# Nanobody variants against a Nocardioides oxidoreductase

The target was a nitroreductase family deazaflavin-dependent oxidoreductase from an unclassified Nocardioides, possibly one domain of the full protein.

Target sequence: MITSRGAKSGKLRKNPVMRVEKDGVYAAVASKGGAPEHPEWYHNFLADPVVQLQDGPEPALYRARVAEGEERAEWWERAVAQYRPYASYQEKTDREIPVFLLEPVDG

Starting nanobody (VHH) sequence: QVQLQESGGGLVQAGGSLRLSCAASGSSISDRAMGWYRQAPGKQREFVAISGRSRILYAGSVKGRFTISRDNAKNTVYLQMNSLEPEDTAVYYCNVYEGLTEYWGQGTQVTVSA

Backbone model:
Amino acid sequence: MITSRGAKSGKLRKNPVMRVEKDGVYAAVASKGGAPEHPEWYHNFLADPVVQLQDGPEPALYRARVAEGEERAEWWERAVAQYRPYASYQEKTDREIPVFLLEPVDG
Amino acid sequence: QVQLQESGGGLVQAGGSLRLSCAASGSSISDRAMGWYRQAPGKQREFVAISGRSRILYAGSVKGRFTISRDNAKNTVYLQMNSLEPEDTAVYYCNVYEGLTEYWGQGTQVTVSA
């Protein structure tokens, strides 16, 4: 579960995401099921990339950034291995589905 | 309740350096995440840097030029800004986190002339 601030409202927003993780870094895939537009939380993460992520009993702060190039390709493969429908979602849209990396701030 | 006050802003020529300070009062910052954000006129506030207890992260646009640091004895966080460019012109804000609750300073103006 990721909690972030809305870019326009400033209110906290909760976004469930598929658990895609390696070495304490998490990926959040902005697939929106293959829709032509980015999900709203994509814009929220760009506006304020410090988010709270809970994967277990204790939430912690993370910083989100968009993965690019070879780093994105590696994380995309990891995401598809965890949740195969991501590949189908990419086929449904002309946009390259963004992959955010959530890096731990406290840990 | 923690209160934050930024200082050290001003006018500087492109290629120059500035060091911003963020003095905290009302509680200790030693075990809390603290960050720097900036807002240029007509733009949304953007992330610059964050310092946790053991990890420091930067926005890509400032990495290698800016350095966040702390002096816990003075309850102060710093932002050393080198190789400044006109697009770094903004009001710079520090903040401190308690969970997702954010406490903000009032900001300090940085102006970088060509």

The site on the target included strand residues T3 to R5, L12, V50 to Q52, L61 and R63, the D48/P49 loop, and the C-terminal stretch from E103 to G107. Numbering is sequential along each chain rather than by an antibody scheme. All structures and outcomes here are model predictions, and none has been checked by experiment.

Every mutation was in the binder. Each variant was made from and compared with the baseline, meaning the best design up to that point.

## CDR3 and CDR2 at the target's strands and C-terminus

The Y97->M variant was predicted to perform far worse than the baseline. In CDR3, Y97 had rested against the target's V50 and L61, whereas the methionine variant could not be placed reliably. A flexible chain may be a poor substitute for a broad, rigid ring on this hydrophobic patch.

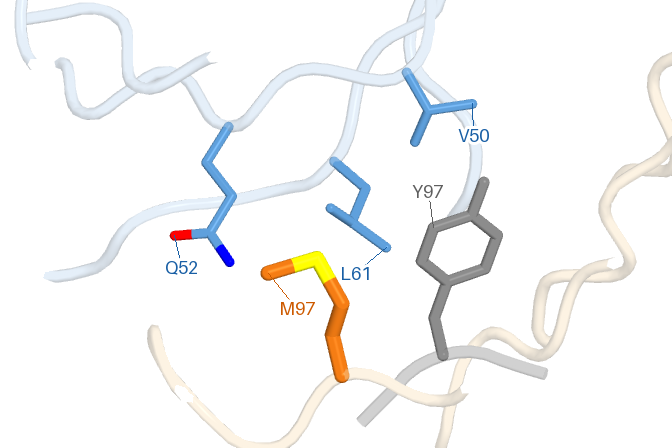
Y97->M with target V50, Q52 and L61, showing the old side chain in gray, the new one in orange and target residues in blue. Dashes in these pictures mark polar contacts in a single prediction; the discussion ignores those that don't recur across predictions.

In the model, G52->A appeared to compromise binding severely. This CDR2 glycine had only grazed the target's V105 and D106, yet adding a methyl group left no credible complex. Glycine may allow a close approach or a backbone shape that alanine cannot.

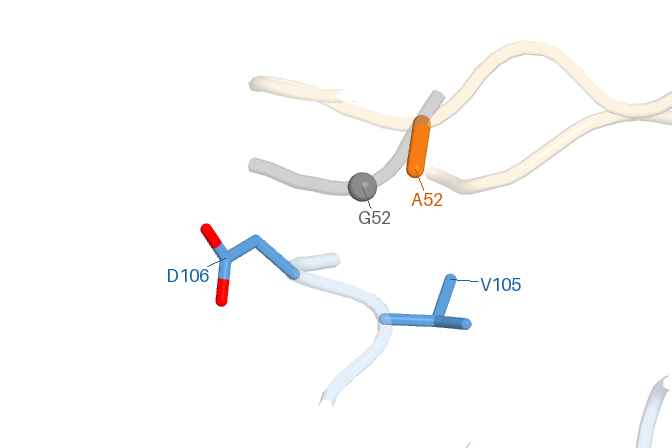
G52->A beside target V105 and D106.

Predicted affinity for Y97->I was badly compromised. The tyrosine's packing on target V50 and L61 gave way to an uncertain binding mode. Isoleucine, like methionine, is hydrophobic, so the patch probably needed the ring's shape or reach as well.

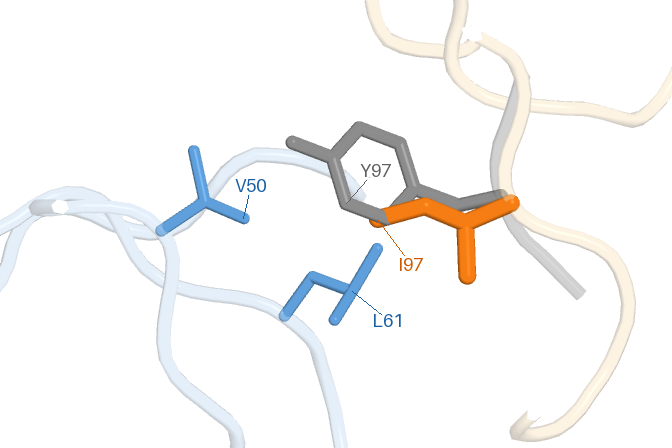
Y97->I, laid onto the earlier design's pose, with target V50 and L61.

With R55->E, the direction of predicted binding was downward. The CDR2 arginine had lain against the target's P104, and the glutamate variant had no dependable placement. One plausible cause was the new negative charge near the target's acidic E103 and D106.

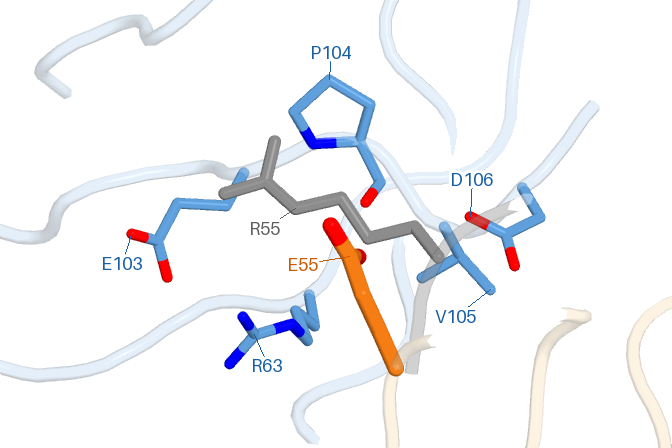
R55->E with target R63 and E103 to D106.

S54->T was computed to be a neutral change. Both serine and threonine just brushed the target's G107 from CDR2. The neighboring binder residue R53 lost its backbone hydrogen bond to target D106, at no evident cost. The starting design remained the baseline.

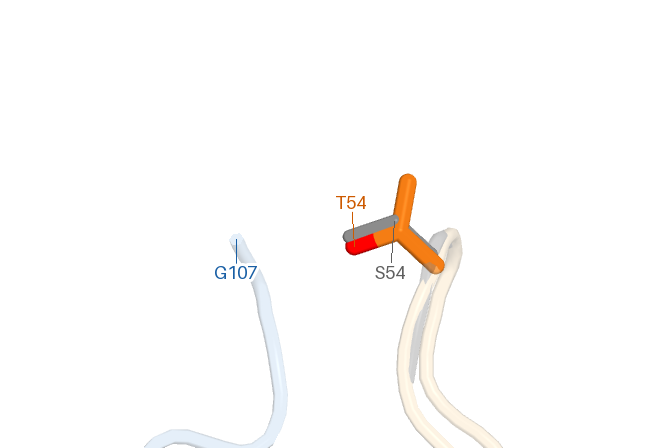
S54->T near target G107.

Under L100->F, the binder's predicted affinity moved upward. The CDR3 leucine had packed on target T3, L12 and Q52, with a backbone hydrogen bond to R5. Phenylalanine kept these and also packed against S4, R5, V50, V51 and L61. The larger ring probably filled space between the strands that leucine had left open. This variant became the baseline.

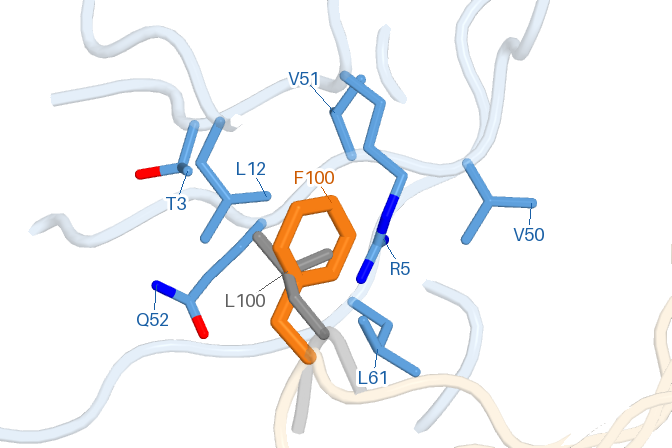
L100->F among target T3, R5, L12, V50, V51, Q52 and L61.

Against the target, the L57->Y variant was predicted to outperform the baseline. In CDR2, leucine had contacted target R63, E103 and V105. Tyrosine retained them, packed on P104 and hydrogen-bonded to its backbone. A ring with a polar tip seemed well suited to this mix of nonpolar surface and exposed main chain.

Elsewhere, binder A33 met target G107, binder Q44 hydrogen-bonded to the backbone of target A7, and binder R53 formed a main-chain hydrogen bond with target D106. Binder F47 lost contact with target R63. These shifts may also have contributed. The baseline now carried L100->F + L57->Y.

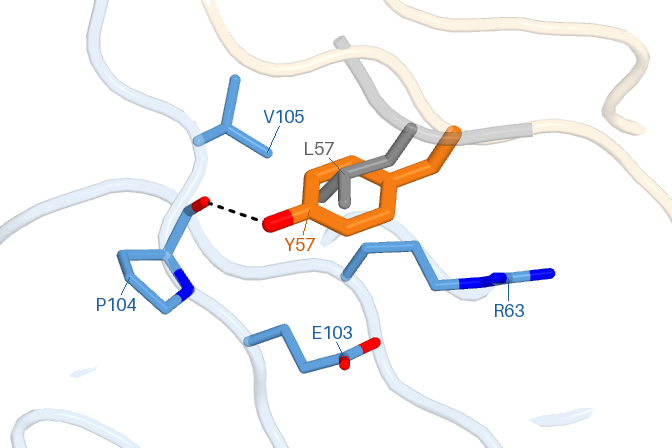
L57->Y with target R63, E103, P104 and V105.

## CDR3 beside target R5 and D48

E102->Y appeared neutral in the prediction. The glutamate had formed a salt bridge with target R5 but also sat near the like-charged D48. Tyrosine still packed on R5 and removed both charge interactions, which may have offset each other. Binder F100 also lost contact with target V50. E102 was retained.

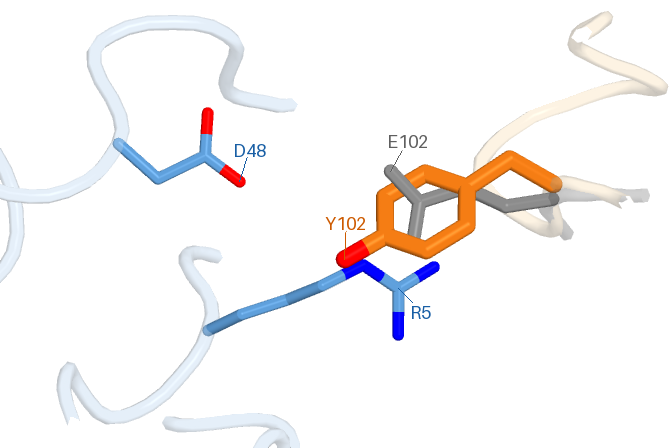
E102->Y with target R5 and D48.

## CDR2 along the target's C-terminal stretch

Modelled affinity for G52->R was severely compromised. Glycine had lightly touched target V105, D106 and G107, and the arginine variant yielded no trustworthy complex. Any attraction to D106 was apparently insufficient, consistent with a position that had not accepted even alanine.

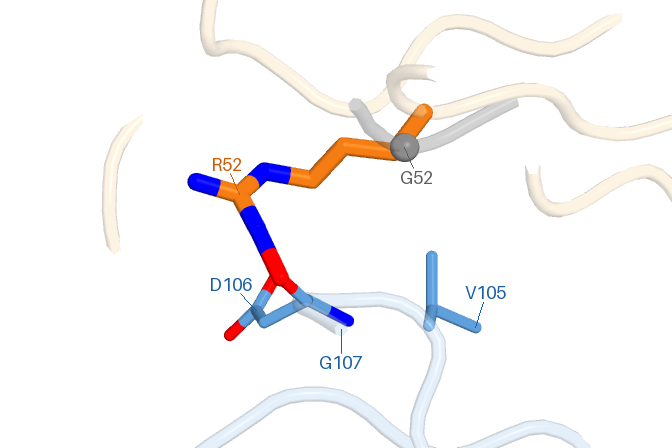
G52->R with target V105, D106 and G107.

For Y57->V, predicted binding went sharply downward. Tyrosine had spanned target R63 and E103 to V105 and hydrogen-bonded to the P104 backbone, while the valine variant had no settled position on the target. Since leucine had supported a complex without that bond, valine's shorter reach or branching near the backbone probably mattered too.

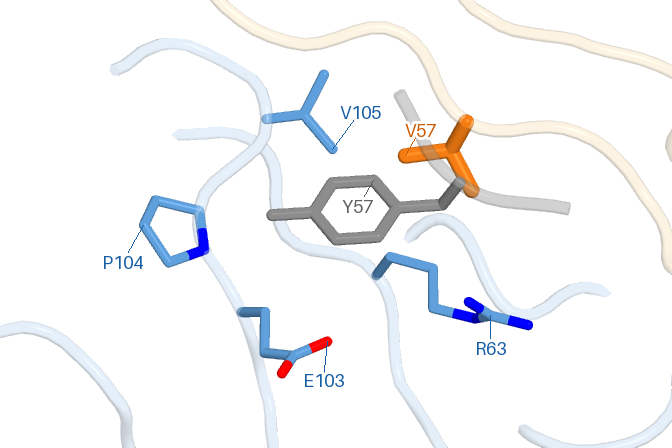
Y57->V with target R63, E103, P104 and V105.

R55->M came out as a neutral change in the model. In this baseline, arginine packed on target P104 and D106 and made a backbone hydrogen bond to D106. Methionine reproduced all of this, suggesting that the positive charge was dispensable. The baseline kept R55.

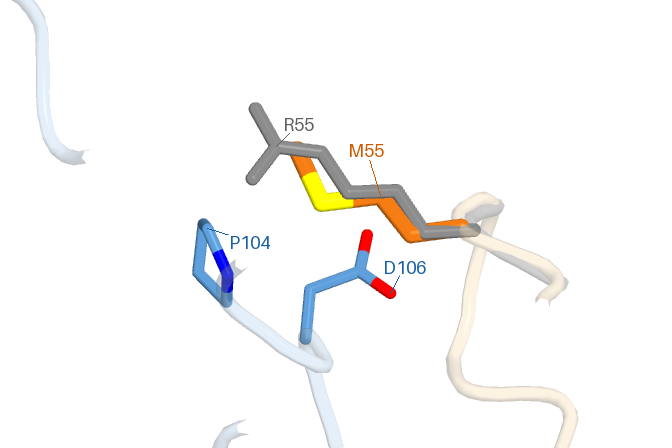
R55->M with target P104 and D106.

Under I50->W, computed affinity dropped steeply. The binder's I50, in CDR2, had packed on the target's V50 and V105, but the tryptophan variant could not be positioned with confidence. The indole was probably too bulky for a space that isoleucine already filled.

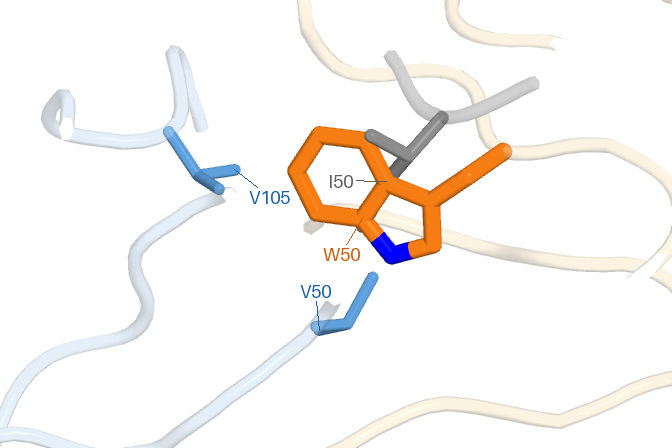
Binder I50->W with target V50 and V105.

The R55->S variant was predicted to perform on par with the baseline. Serine gave up packing on target P104 and D106, kept the backbone hydrogen bond, and added hydrogen bonds to the side chain and main chain of D106. Binder A33 lost contact with target G107. The polar gains may have balanced the lost packing, and the mutation was not carried forward.

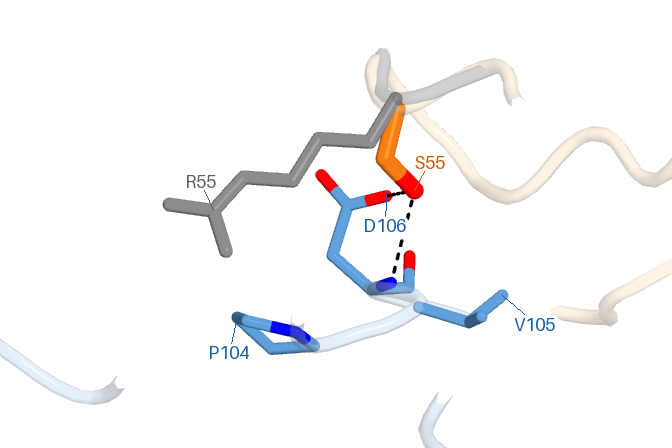
R55->S with target P104, V105 and D106.

## CDR1 and CDR2 around the rim and C-terminus

D31->G appeared to leave modelled binding unchanged. This CDR1 aspartate had only skimmed target G107, as did glycine, so the side chain probably contributed little. D31 stayed in the baseline.

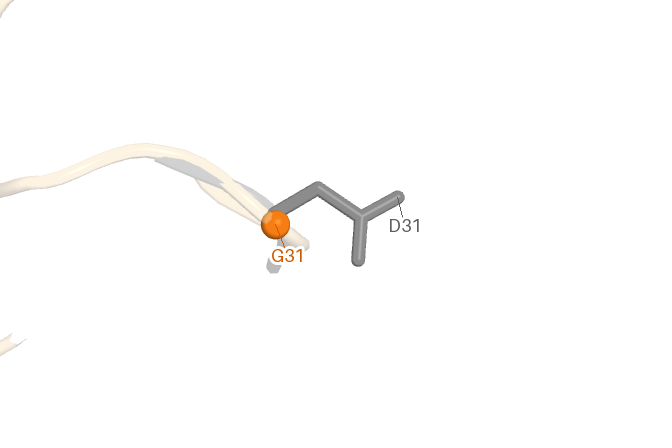
D31->G, with no target residue close enough to be drawn.

Predicted affinity for Y58->D was essentially unaltered. This CDR2 position hydrogen-bonded to target R63 through its own backbone, both before and after. That probably explained why exchanging a ring for a small acid mattered so little. Y58 was kept.

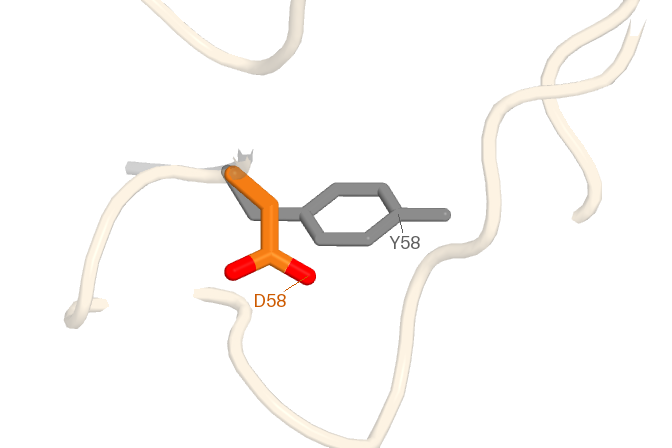
Y58->D, with no target residue close enough to be drawn.

With D31->T, predicted binding showed no clear direction. Threonine made the same marginal contact with target G107 as aspartate, again suggesting a permissive position. The baseline was unchanged.

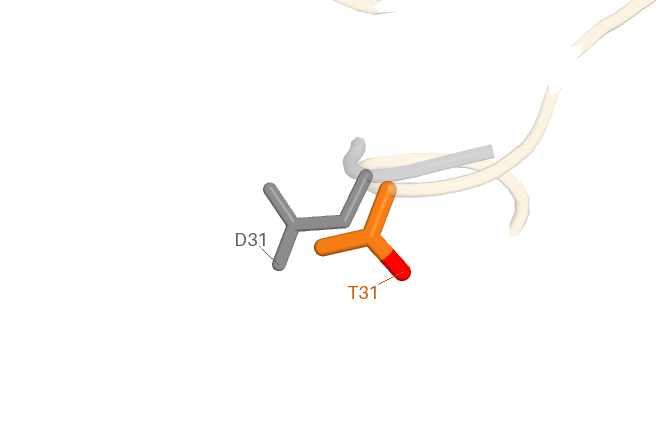
D31->T, with no target residue close enough to be drawn.

G52->I was computed to be a major setback. Glycine's slight contact with target V105 to G107 gave way to an unresolved binding mode. Small, charged and branched replacements had all fared alike, pointing to a need for glycine's minimal size or backbone freedom, though the contacts could not distinguish the two.

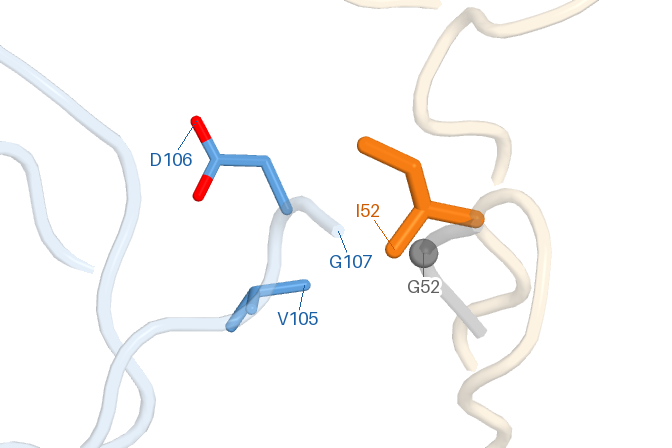
G52->I with target V105, D106 and G107.

## The resulting complex

The best design was L100->F + L57->Y. It was predicted to bind far better than the starting nanobody, with moderate confidence in the modelled interface.

Best design sequence: QVQLQESGGGLVQAGGSLRLSCAASGSSISDRAMGWYRQAPGKQREFVAISGRSRIYYAGSVKGRFTISRDNAKNTVYLQMNSLEPEDTAVYYCNVYEGFTEYWGQGTQVTVSA

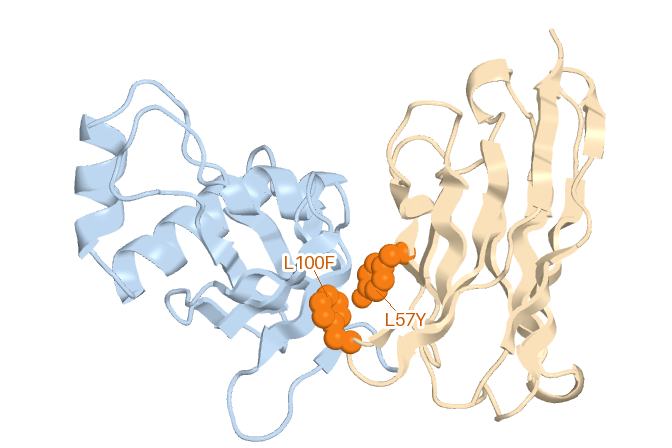
The whole final complex, with the target in pale blue, the binder in pale orange and the side chains that differ from the start as orange spheres.

## What the target wants from a binder

The predictions favored aromatic side chains at three binder positions: F100 among the target's strands near L12, V50 and L61; Y97 on target V50 and L61; and Y57 across target R63 and E103 to V105, bonded to the P104 backbone. Between target V50 and V105, they preferred the binder's compact I50 to tryptophan. At binder position 52, they favored glycine over every replacement tried.

Binder position 55 accepted arginine, methionine or serine, and positions 31, 54, 58 and 102 tolerated the changes tried without predicted gain. Framework residues Y37, Q44 and F47, along with A33 and R53, also contacted the target, but they were never mutated and their importance remained untested.

The predictions argued against methionine or isoleucine at binder position 97, valine at 57, tryptophan at 50, a side chain at 52, and glutamate at 55, beside the target's acidic C-terminal stretch.